The starting design is an antibody Fv, a heavy and a light variable domain, and modelling cannot place it on its target with any confidence. That target is the molybdopterin synthase sulfur carrier subunit from Tissierellia. Every structure and change in binding described here comes from computation, not from measurement.

Target sequence: MKVEVRYFATLRSKGIKKETIELPNEMQVSELLEKLNIKDEDVAILLVNGIITTSDTIIQDKDTISLFPPVGGG

Starting design: VH: EVQLVESGGGLVQPGGSLRLSCAASGFDLIFYSMHWVRQAPGKGLEWVASIKVTFAKKSYADSVKGRFTISADTSKNTAYLQMNSLRAEDTAVYYCARREEGGFSYWGQGTLVTVSS VL: DIQMTQSPSSLSASVGDRVTITCRASQSISNDLAWYQQKPGKAPKLLIYSATSLHSGVPSRFSGSRSGTDFTLTISSLQPEDFATYYCQQDYSRPYTFGQGTKVEIK

In silico complex, binder last:
């Protein structure tokens, strides 16, 4: 399955604003963050398809995941 | 500005219970992980528990698993630590802290919990 | 659990001295280490995050460094207000763990 991950502010790695990621199976957002080497505590707001959700949400094919860091964080 | 105020500490017998509160102001706690860190008299710091509300994630140190429960009431912007089956080893000042930028940037003043017969 | 071994347990120093405190992680923690200062009766204060980054408002005489799993806090010229206890803390994974602390005393 394929998903799009969008990074905001300090979460942009190497200047990447978004990327498409191939996943072998459905998984929780928390598992995706581990694969991306992103600590859940560095994410203030998690959106799946524009809706605020939790990290135990199951990612589905063609989902868009948006990650926002804490306001005022470094 | 950003402020954390702990309350609910006191003297309790072994096997007793207490609930600590951490009232947050100047920010919305849903955007951060909130933590409890304790310090026994004359001893070092020990991380106890954390909650990340937006991720429905709670974590505990092994020393308190099964006895302590962290929670939050987002409408009151307050985190809680329910402490059950208290032991003498739980005697400490309990701090509430907010994590950001790879560390605990804001701390409350602490609340003393004394577990004694 | 990741163990943080801090040394020394205490040291005596004079104003103006260069002070170094070390912290060793029991496994790789990347740069995910914080340093704190604590004075008696007060909450800890964050000095350094991500091994080398100075927290806002912290004097530039404080610096942090990393070599593998060994981390160092350096105070380049000790000031009277720097007599305190210092803690390292790994920020790599829960459960977060602290070193046992280093008490810096006036000589």
């Amino acid at each position: 399955m394929k998903v799009e991950v969008r990074y905001f502010a300090t979460l942009r790695s190497k200047g990447i604003k978004k990327e498409t990621i191939e996943l072998p199976n459905e998984m929780q957002v928390s598992e995706l963050l581990e694969k991306l080497n992103i600590k859940d505590e560095d994410v203030a707001i998690l959106l799946v398809n524009g809706i605020i959700t939790t990290s135990d949400t199951i990612i589905q094919d063609k989902d868009t995941i948006s990650l926002f860091p804490p306001v005022g964080g470094g | 500005e950003v402020q954390l105020v702990e309350s609910g500490g006191g003297l309790v017998q072994p096997g007793g219970s207490l609930r600590l509160s951490c009232a947050a102001s100047g920010f919305d706690l849903i955007f951060y992980s909130m933590h409890w860190v304790r310090q026994a008299p004359g001893k070092g710091l020990e991380w106890v528990a954390s909650i990340k509300v937006t991720f429905a994630k709670k974590s505990y140190a092994d020393s308190v698993k099964g006895r302590f429960t962290i929670s939050a009431d987002t409408s009151k912007n307050t985190a809680y630590l329910q402490m059950n089956s208290l032991r003498a080893e739980d005697t400490a000042v309990y701090y509430c802290a907010r994590r950001e930028e790879g560390g605990f940037s804001y701390w409350g003043q602490g609340t003393l919990v004394t577990v004694s017969s | 659990d990741i163990q943080m071994t801090q040394s020394p347990s205490s040291l005596s120093a004079s104003v103006g001295d260069r002070v170094t405190i070390t912290c060793r992680a029991s496994q790789s923690i990347s740069n995910d280490l914080a340093w704190y200062q604590q004075k008696p009766g007060k909450a800890p204060k964050l000095l350094i995050y991500s091994a080398t980054s100075l927290h806002s408002g912290v004097p530039s005489r404080f610096s942090g460094s990393r070599s593998g799993t060994d981390f160092t806090l350096t105070i380049s010229s000790l000031q009277p207000e720097d007599f305190a206890t210092y803690y390292c803390q790994q920020d790599y994974s829960r459960p977060y763990t602290f070193g046992q602390g280093t008490k810096v005393e006036i000589k």

Residues are numbered sequentially along each chain, without an antibody numbering scheme.

## Step 1: Heavy 100 and 101

With aspartate in place of heavy Glu100 and valine in place of heavy Glu101, predicted binding rises. A pose now emerges in which these CDR-H3 residues meet the target's C-terminal tail: Val101 rests against Pro70, while Asp100 grazes Pro70, Val71 and Gly72. A nonpolar valine plausibly suits proline better than glutamate does, although the replacements cannot be credited separately. Both are carried forward.

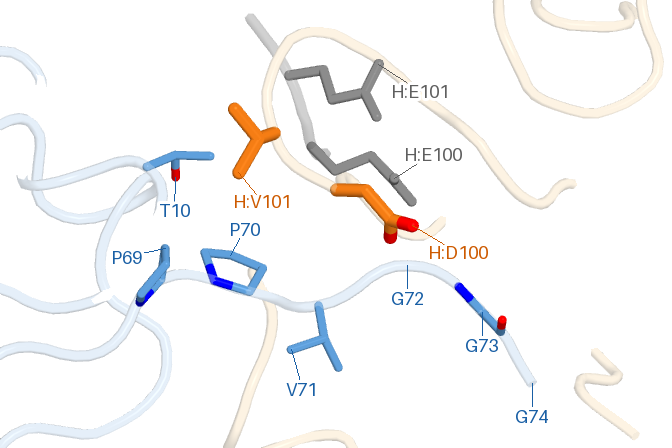
Aspartate at heavy 100 and valine at heavy 101 beside target Pro70, Val71 and Gly72, with old side chains gray, new ones orange and target residues blue. Only one of the repeated predictions is pictured each time, with dashes for its possible hydrogen bonds; the text goes by what most predictions agree on, which may be fewer bonds.

## Step 2: Light 96

Lysine in place of light Tyr96 is predicted to make the binder superior to the best design so far. In CDR-L3, the tyrosine lies against target Glu41 and hydrogen-bonds to it, whereas lysine forms a salt bridge. That pairing seems to outweigh its costs: light Arg94 loses its own bridge to Glu41, and the like charge of light Asp91 comes close. Lys96 is kept.

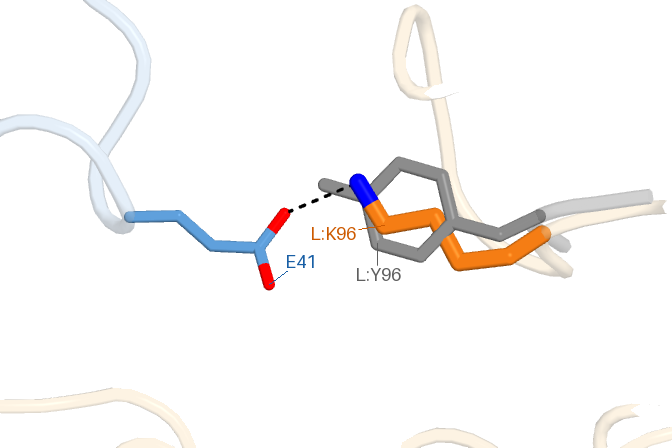
Lysine in place of light Tyr96, with target Glu41.

## Step 3: Heavy 99

With glutamine in place of heavy Arg99, the binder is expected to bind the target far worse. This CDR-H3 arginine, though near the positive target Lys39, forms salt bridges with Glu41 and Asp42 and hydrogen-bonds to the Glu41 backbone. Neutral glutamine merely leans on Glu41. Heavy Ser33 and His35 also lose their hydrogen bonds to Glu41, suggesting that arginine organizes the surrounding site. Arg99 stays.

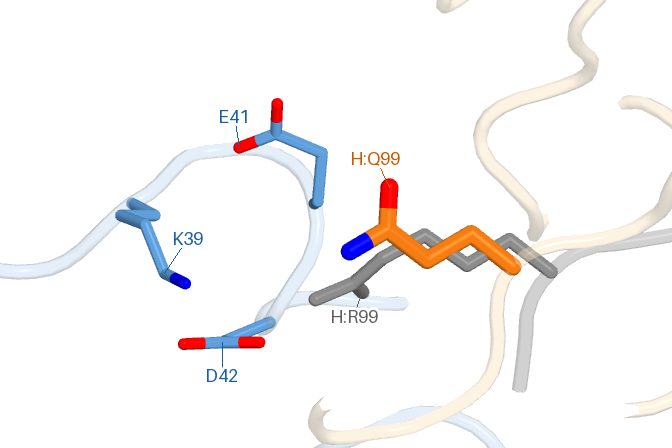
Glutamine in place of heavy Arg99, with target Lys39, Glu41 and Asp42.

## Step 4: Heavy 52 and 99

The variant with histidine in place of heavy Lys52 and lysine in place of heavy Arg99 is predicted to bind far worse. In CDR-H2, histidine preserves the hydrogen bond to the target's Val43 backbone and adds contact with Asp40. Lys99 retains the salt bridges but not the bond to the Glu41 backbone, and heavy Ser33 and His35 again let go of Glu41. Charge alone may not substitute for arginine's branched, hydrogen-bonding tip, though His52 could share the blame. Neither is kept.

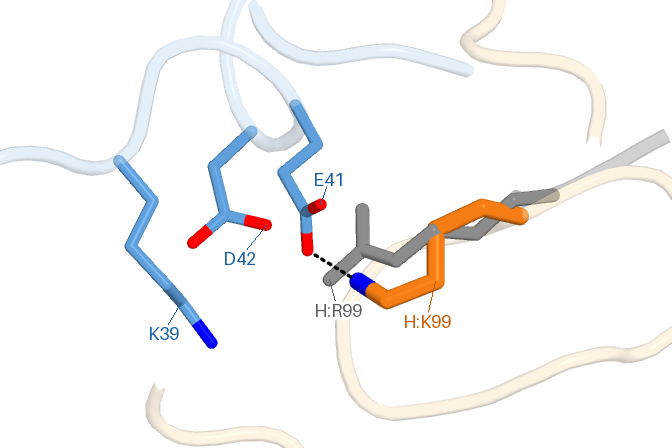
Lysine in place of heavy Arg99, with target Lys39, Glu41 and Asp42.

## Step 5: Heavy 32 and light 32

Isoleucine in place of heavy Tyr32, with serine in place of light Asp32, gives a much poorer predicted binder than the best design so far. The CDR-H1 tyrosine lies against target Pro70 and hydrogen-bonds to the Val71 backbone, while isoleucine makes no lasting contact. In CDR-L1, a salt bridge to target Lys39 becomes a hydrogen bond. Either loss could matter, and both replacements are dropped.

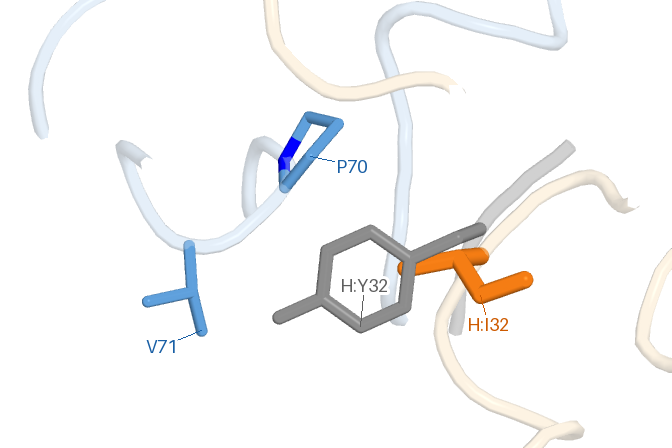
Isoleucine in place of heavy Tyr32, with target Pro70 and Val71.

## Step 6: Light 92

Given tryptophan in place of light Tyr92, computed binding stays about level. Both side chains only brush target Lys39 from CDR-L3, so the larger ring appears to find little to grip. New contacts elsewhere with the target's tail bring no clear benefit, and Tyr92 remains.

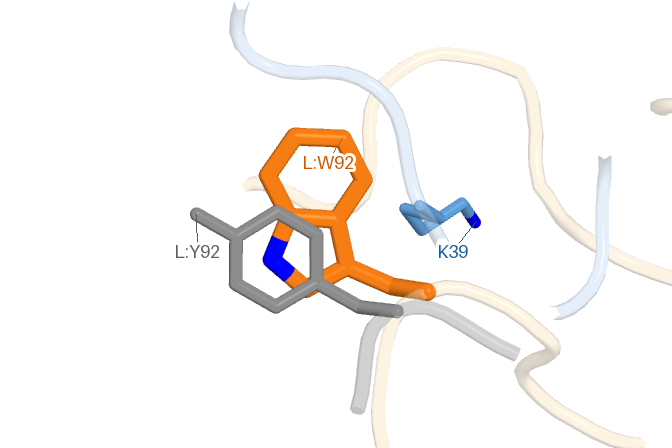
Tryptophan in place of light Tyr92, with target Lys39.

## Step 7: Light 92 again

Phenylalanine in place of light Tyr92 leaves the binder, as modelled, on par with the best design so far. The glancing contact with target Lys39 persists without the hydroxyl, so the choice of aromatic ring seems to matter little here. The replacement is not adopted.

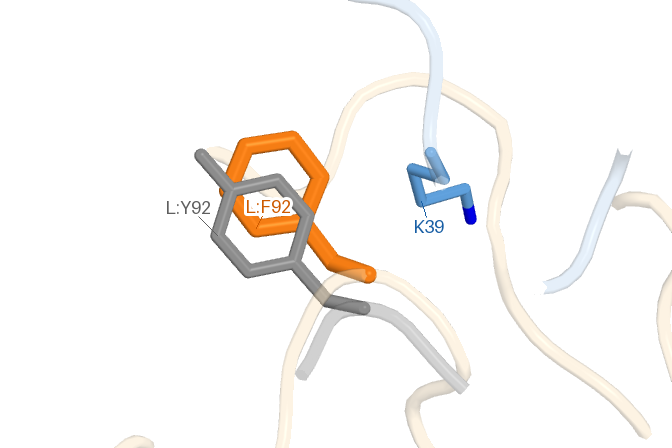
Phenylalanine in place of light Tyr92, with target Lys39.

## Step 8: Heavy 31 and 55

With methionine in place of heavy Phe31 and valine in place of heavy Phe55, the binder is expected to bind worse. Methionine in CDR-H1 still covers target Ala44 and Ile45. In CDR-H2, Phe55 reaches target Leu33, Asp40, Val43 and Ser55, but the shorter valine misses the hydrophobic Leu33 and Val43. That is a likely cause, though it is not tested alone. Both phenylalanines stay.

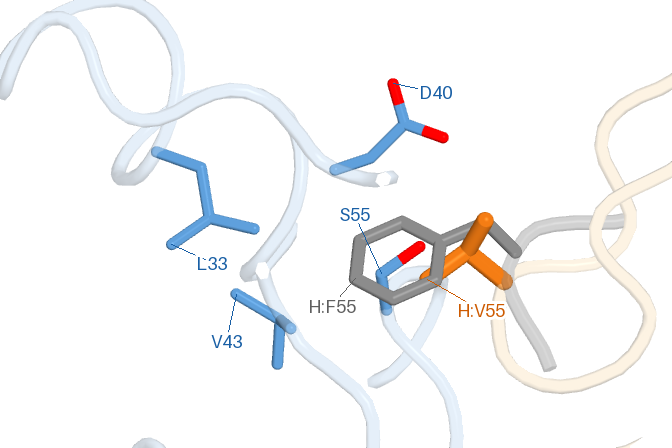
Valine in place of heavy Phe55, with target Leu33, Asp40, Val43 and Ser55.

## Step 9: Heavy 33 and 100

The variant with alanine in place of heavy Ser33 and lysine in place of heavy Asp100 is predicted to bind worse. Alanine still touches target Glu41 from CDR-H1 but lacks the hydroxyl to hydrogen-bond with it. Lysine gives up the contact that Asp100 makes with target Gly72, and heavy Val101 slips off Pro70. The cost could arise at either site, and the pair is discarded.

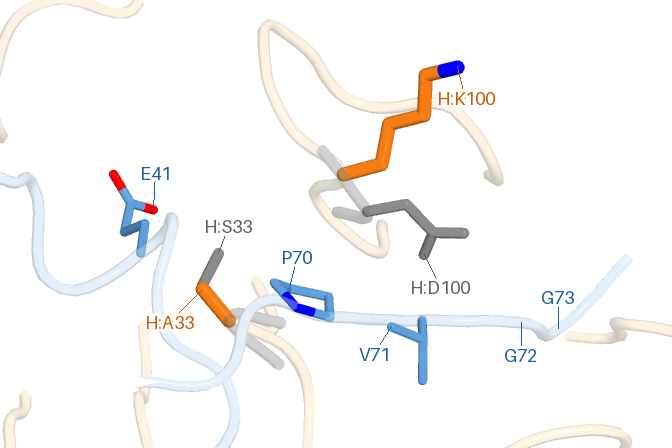
Alanine at heavy 33 and lysine at heavy 100, with target Glu41 and Pro70 through Gly73.

## Step 10: Light 32

Valine in place of light Asp32 yields about as good a predicted binder as the best design so far. The salt bridge to target Lys39 disappears, and valine finds no regular partner, while a backbone hydrogen bond to Lys39 shifts from light Asp91 to light Tyr92. The bridge thus seems dispensable, which points toward heavy Tyr32 as the costlier loss in step 5. Asp32 is retained.

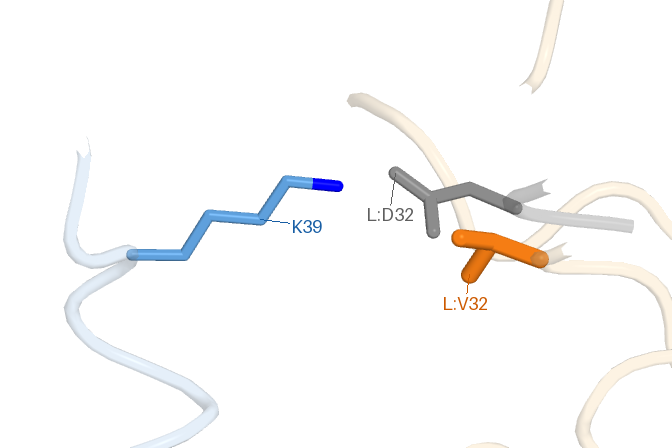
Valine in place of light Asp32, with target Lys39.

## Step 11: Heavy 54

Given asparagine in place of heavy Thr54, predicted binding rises sharply. This CDR-H2 position keeps its backbone-to-backbone hydrogen bond with target Ser55, and the new side chain adds a bond to the backbone of Ala44, in a target strand. The amide presumably reaches a partner that threonine cannot. Heavy Phe31 also gains contact with target Ile52, and heavy Asp100 with Val71. Asn54 is carried forward.

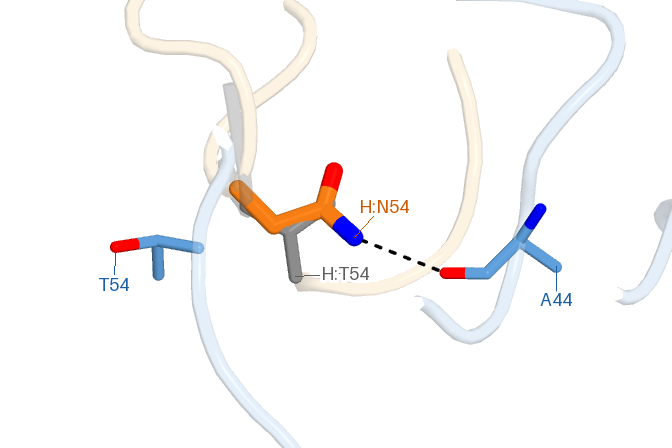
Asparagine in place of heavy Thr54, with target Ala44 and Thr54.

## Step 12: Light 56

Glutamate in place of light Ser56 is predicted to leave the binder on par with the best design so far. The serine's backbone hydrogen-bonds to that of target Gly73, whereas glutamate has no persistent contact. This link from CDR-L2 to the glycine-rich, probably mobile tip of the tail seems worth little. Ser56 stays.

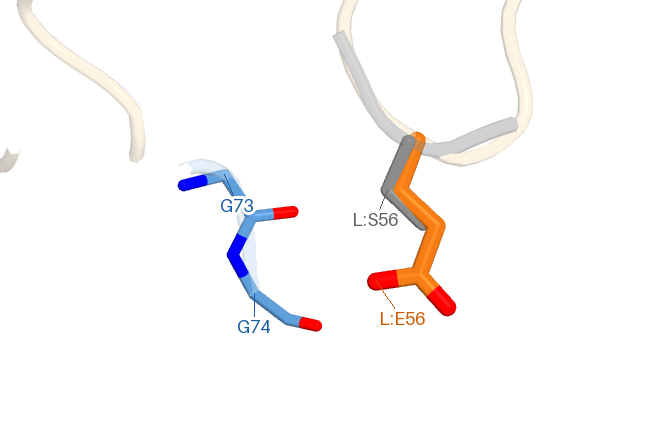
Glutamate in place of light Ser56, with target Gly73 and Gly74.

## Step 13: Heavy 99 alongside Asn54

With glutamine in place of heavy Arg99, now in the design carrying Asn54, the binder is expected to bind far worse. The salt bridge to target Asp42 and the bond to the Glu41 backbone vanish, along with the hydrogen bonds from heavy Ser33 and His35 to Glu41. Light Arg94 picks up a bridge to Glu41, but apparently cannot compensate. Arg99 is kept.

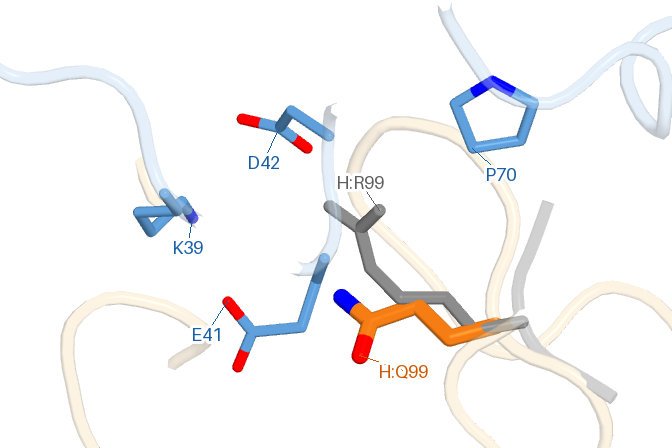
Glutamine in place of heavy Arg99, with target Lys39, Glu41, Asp42 and Pro70.

## Step 14: Heavy 99 and light 94

The variant with valine in place of heavy Arg99 and proline in place of light Arg94 is predicted to bind far worse. Besides Arg99's contacts, it gives up the CDR-L3 arginine that forms a salt bridge with target Asp40 and lies against Glu41. The model no longer settles on a reliable pose, perhaps because the acidic patch has lost both arginines at once. Neither replacement is kept.

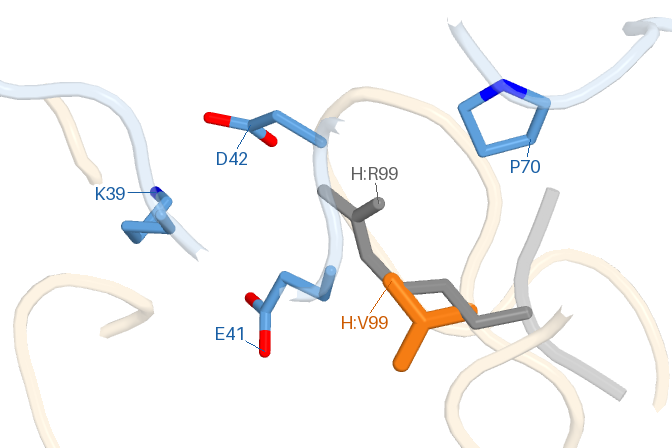
Valine in place of heavy Arg99, with target Lys39, Glu41, Asp42 and Pro70.

## Step 15: Heavy 56

Phenylalanine in place of heavy Ala56 gives a better predicted binder than the best design so far. Alanine makes no consistent contact from this spot in CDR-H2, but the ring lies against target Thr54 and Asp56. It likely helps by covering loop surface that a methyl group cannot reach, even though those residues are polar. Phe56 is carried forward.

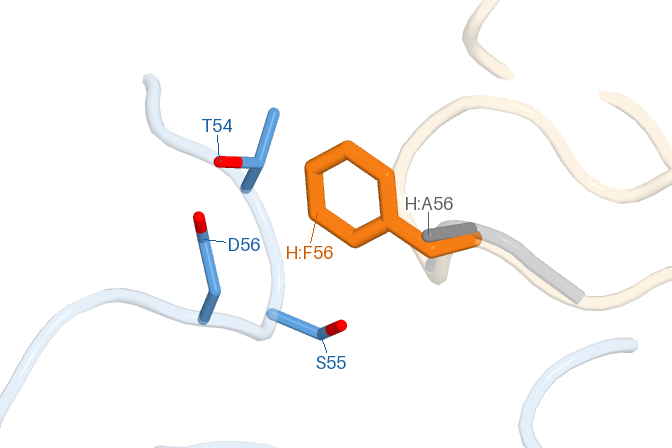
Phenylalanine in place of heavy Ala56, with target Thr54, Ser55 and Asp56.

## Step 16: Heavy 54 again

Given aspartate in place of heavy Asn54, computed binding drops. Aspartate holds on to target Ser55 and touches Thr54, but the bond to the Ala44 backbone is lost, as is heavy Phe31's contact with Ile52. Aspartate has nearly the shape of asparagine but no side-chain hydrogen-bond donor, which suggests that the amide's donor is what counts. Asn54 stays.

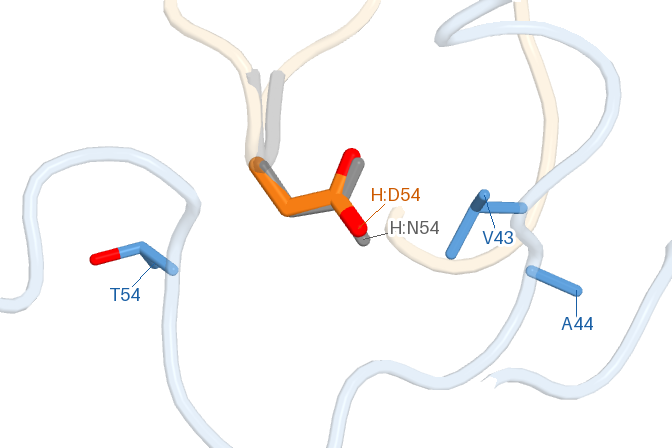
Aspartate in place of heavy Asn54, with target Val43, Ala44 and Thr54.

## Step 17: Heavy 55

Methionine in place of heavy Phe55 leaves predicted binding on par with the best design so far. Unlike the valine of step 8, it reaches target Leu33 and Val43 as well as Asp40 and Ser55. Hydrophobic reach therefore seems to matter more than aromaticity. Phe55 is retained.

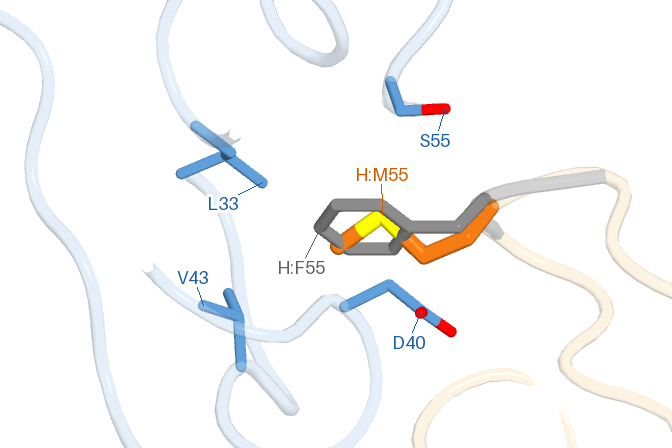
Methionine in place of heavy Phe55, with target Leu33, Asp40, Val43 and Ser55.

## The resulting design

The best design overall comes from step 15 and carries heavy Asn54, Phe56, Asp100 and Val101 with light Lys96. It is predicted to bind far better than the start, through a confidently modelled interface.

Final design: VH: EVQLVESGGGLVQPGGSLRLSCAASGFDLIFYSMHWVRQAPGKGLEWVASIKVNFFKKSYADSVKGRFTISADTSKNTAYLQMNSLRAEDTAVYYCARRDVGGFSYWGQGTLVTVSS VL: DIQMTQSPSSLSASVGDRVTITCRASQSISNDLAWYQQKPGKAPKLLIYSATSLHSGVPSRFSGSRSGTDFTLTISSLQPEDFATYYCQQDYSRPKTFGQGTKVEIK

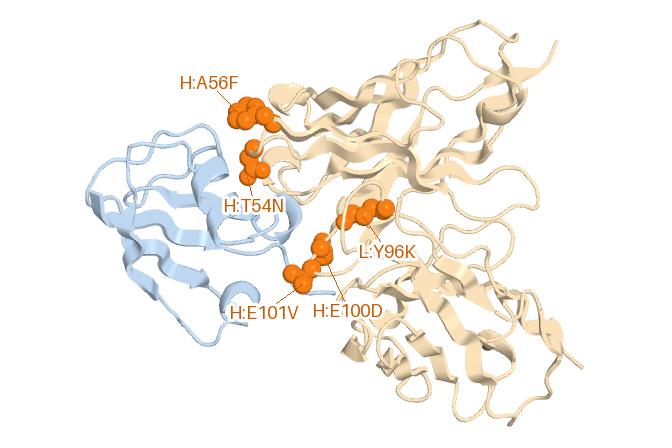
The whole final complex, with the target pale blue, the binder pale orange and side chains that differ from the start as orange spheres.

## What this target wants

Above all, the predictions favor positive charges and hydrogen-bond donors around the target's acidic helical stretch, Asp40 to Asp42. Arginine at heavy 99 is central, joined by lysine at light 96, with light Arg94 and heavy Ser33 and His35 completing the modelled network.

In CDR-H2, they favor asparagine at heavy 54 for the target's Ala44 backbone, a large hydrophobic side chain at heavy 55 for Leu33 and Val43, and phenylalanine at heavy 56 against Thr54 and Asp56. Target Pro70 appears well served by heavy Tyr32 and Val101. Light 32, 56 and 92 tolerate the single replacements tried, without gain.

The predictions argue against replacing heavy Arg99 or putting aspartate at heavy 54. Less firmly, since these changes come in pairs, they discourage shortening heavy 55, removing the ring of heavy Tyr32 or the hydroxyl of heavy Ser33, and placing lysine at heavy 100.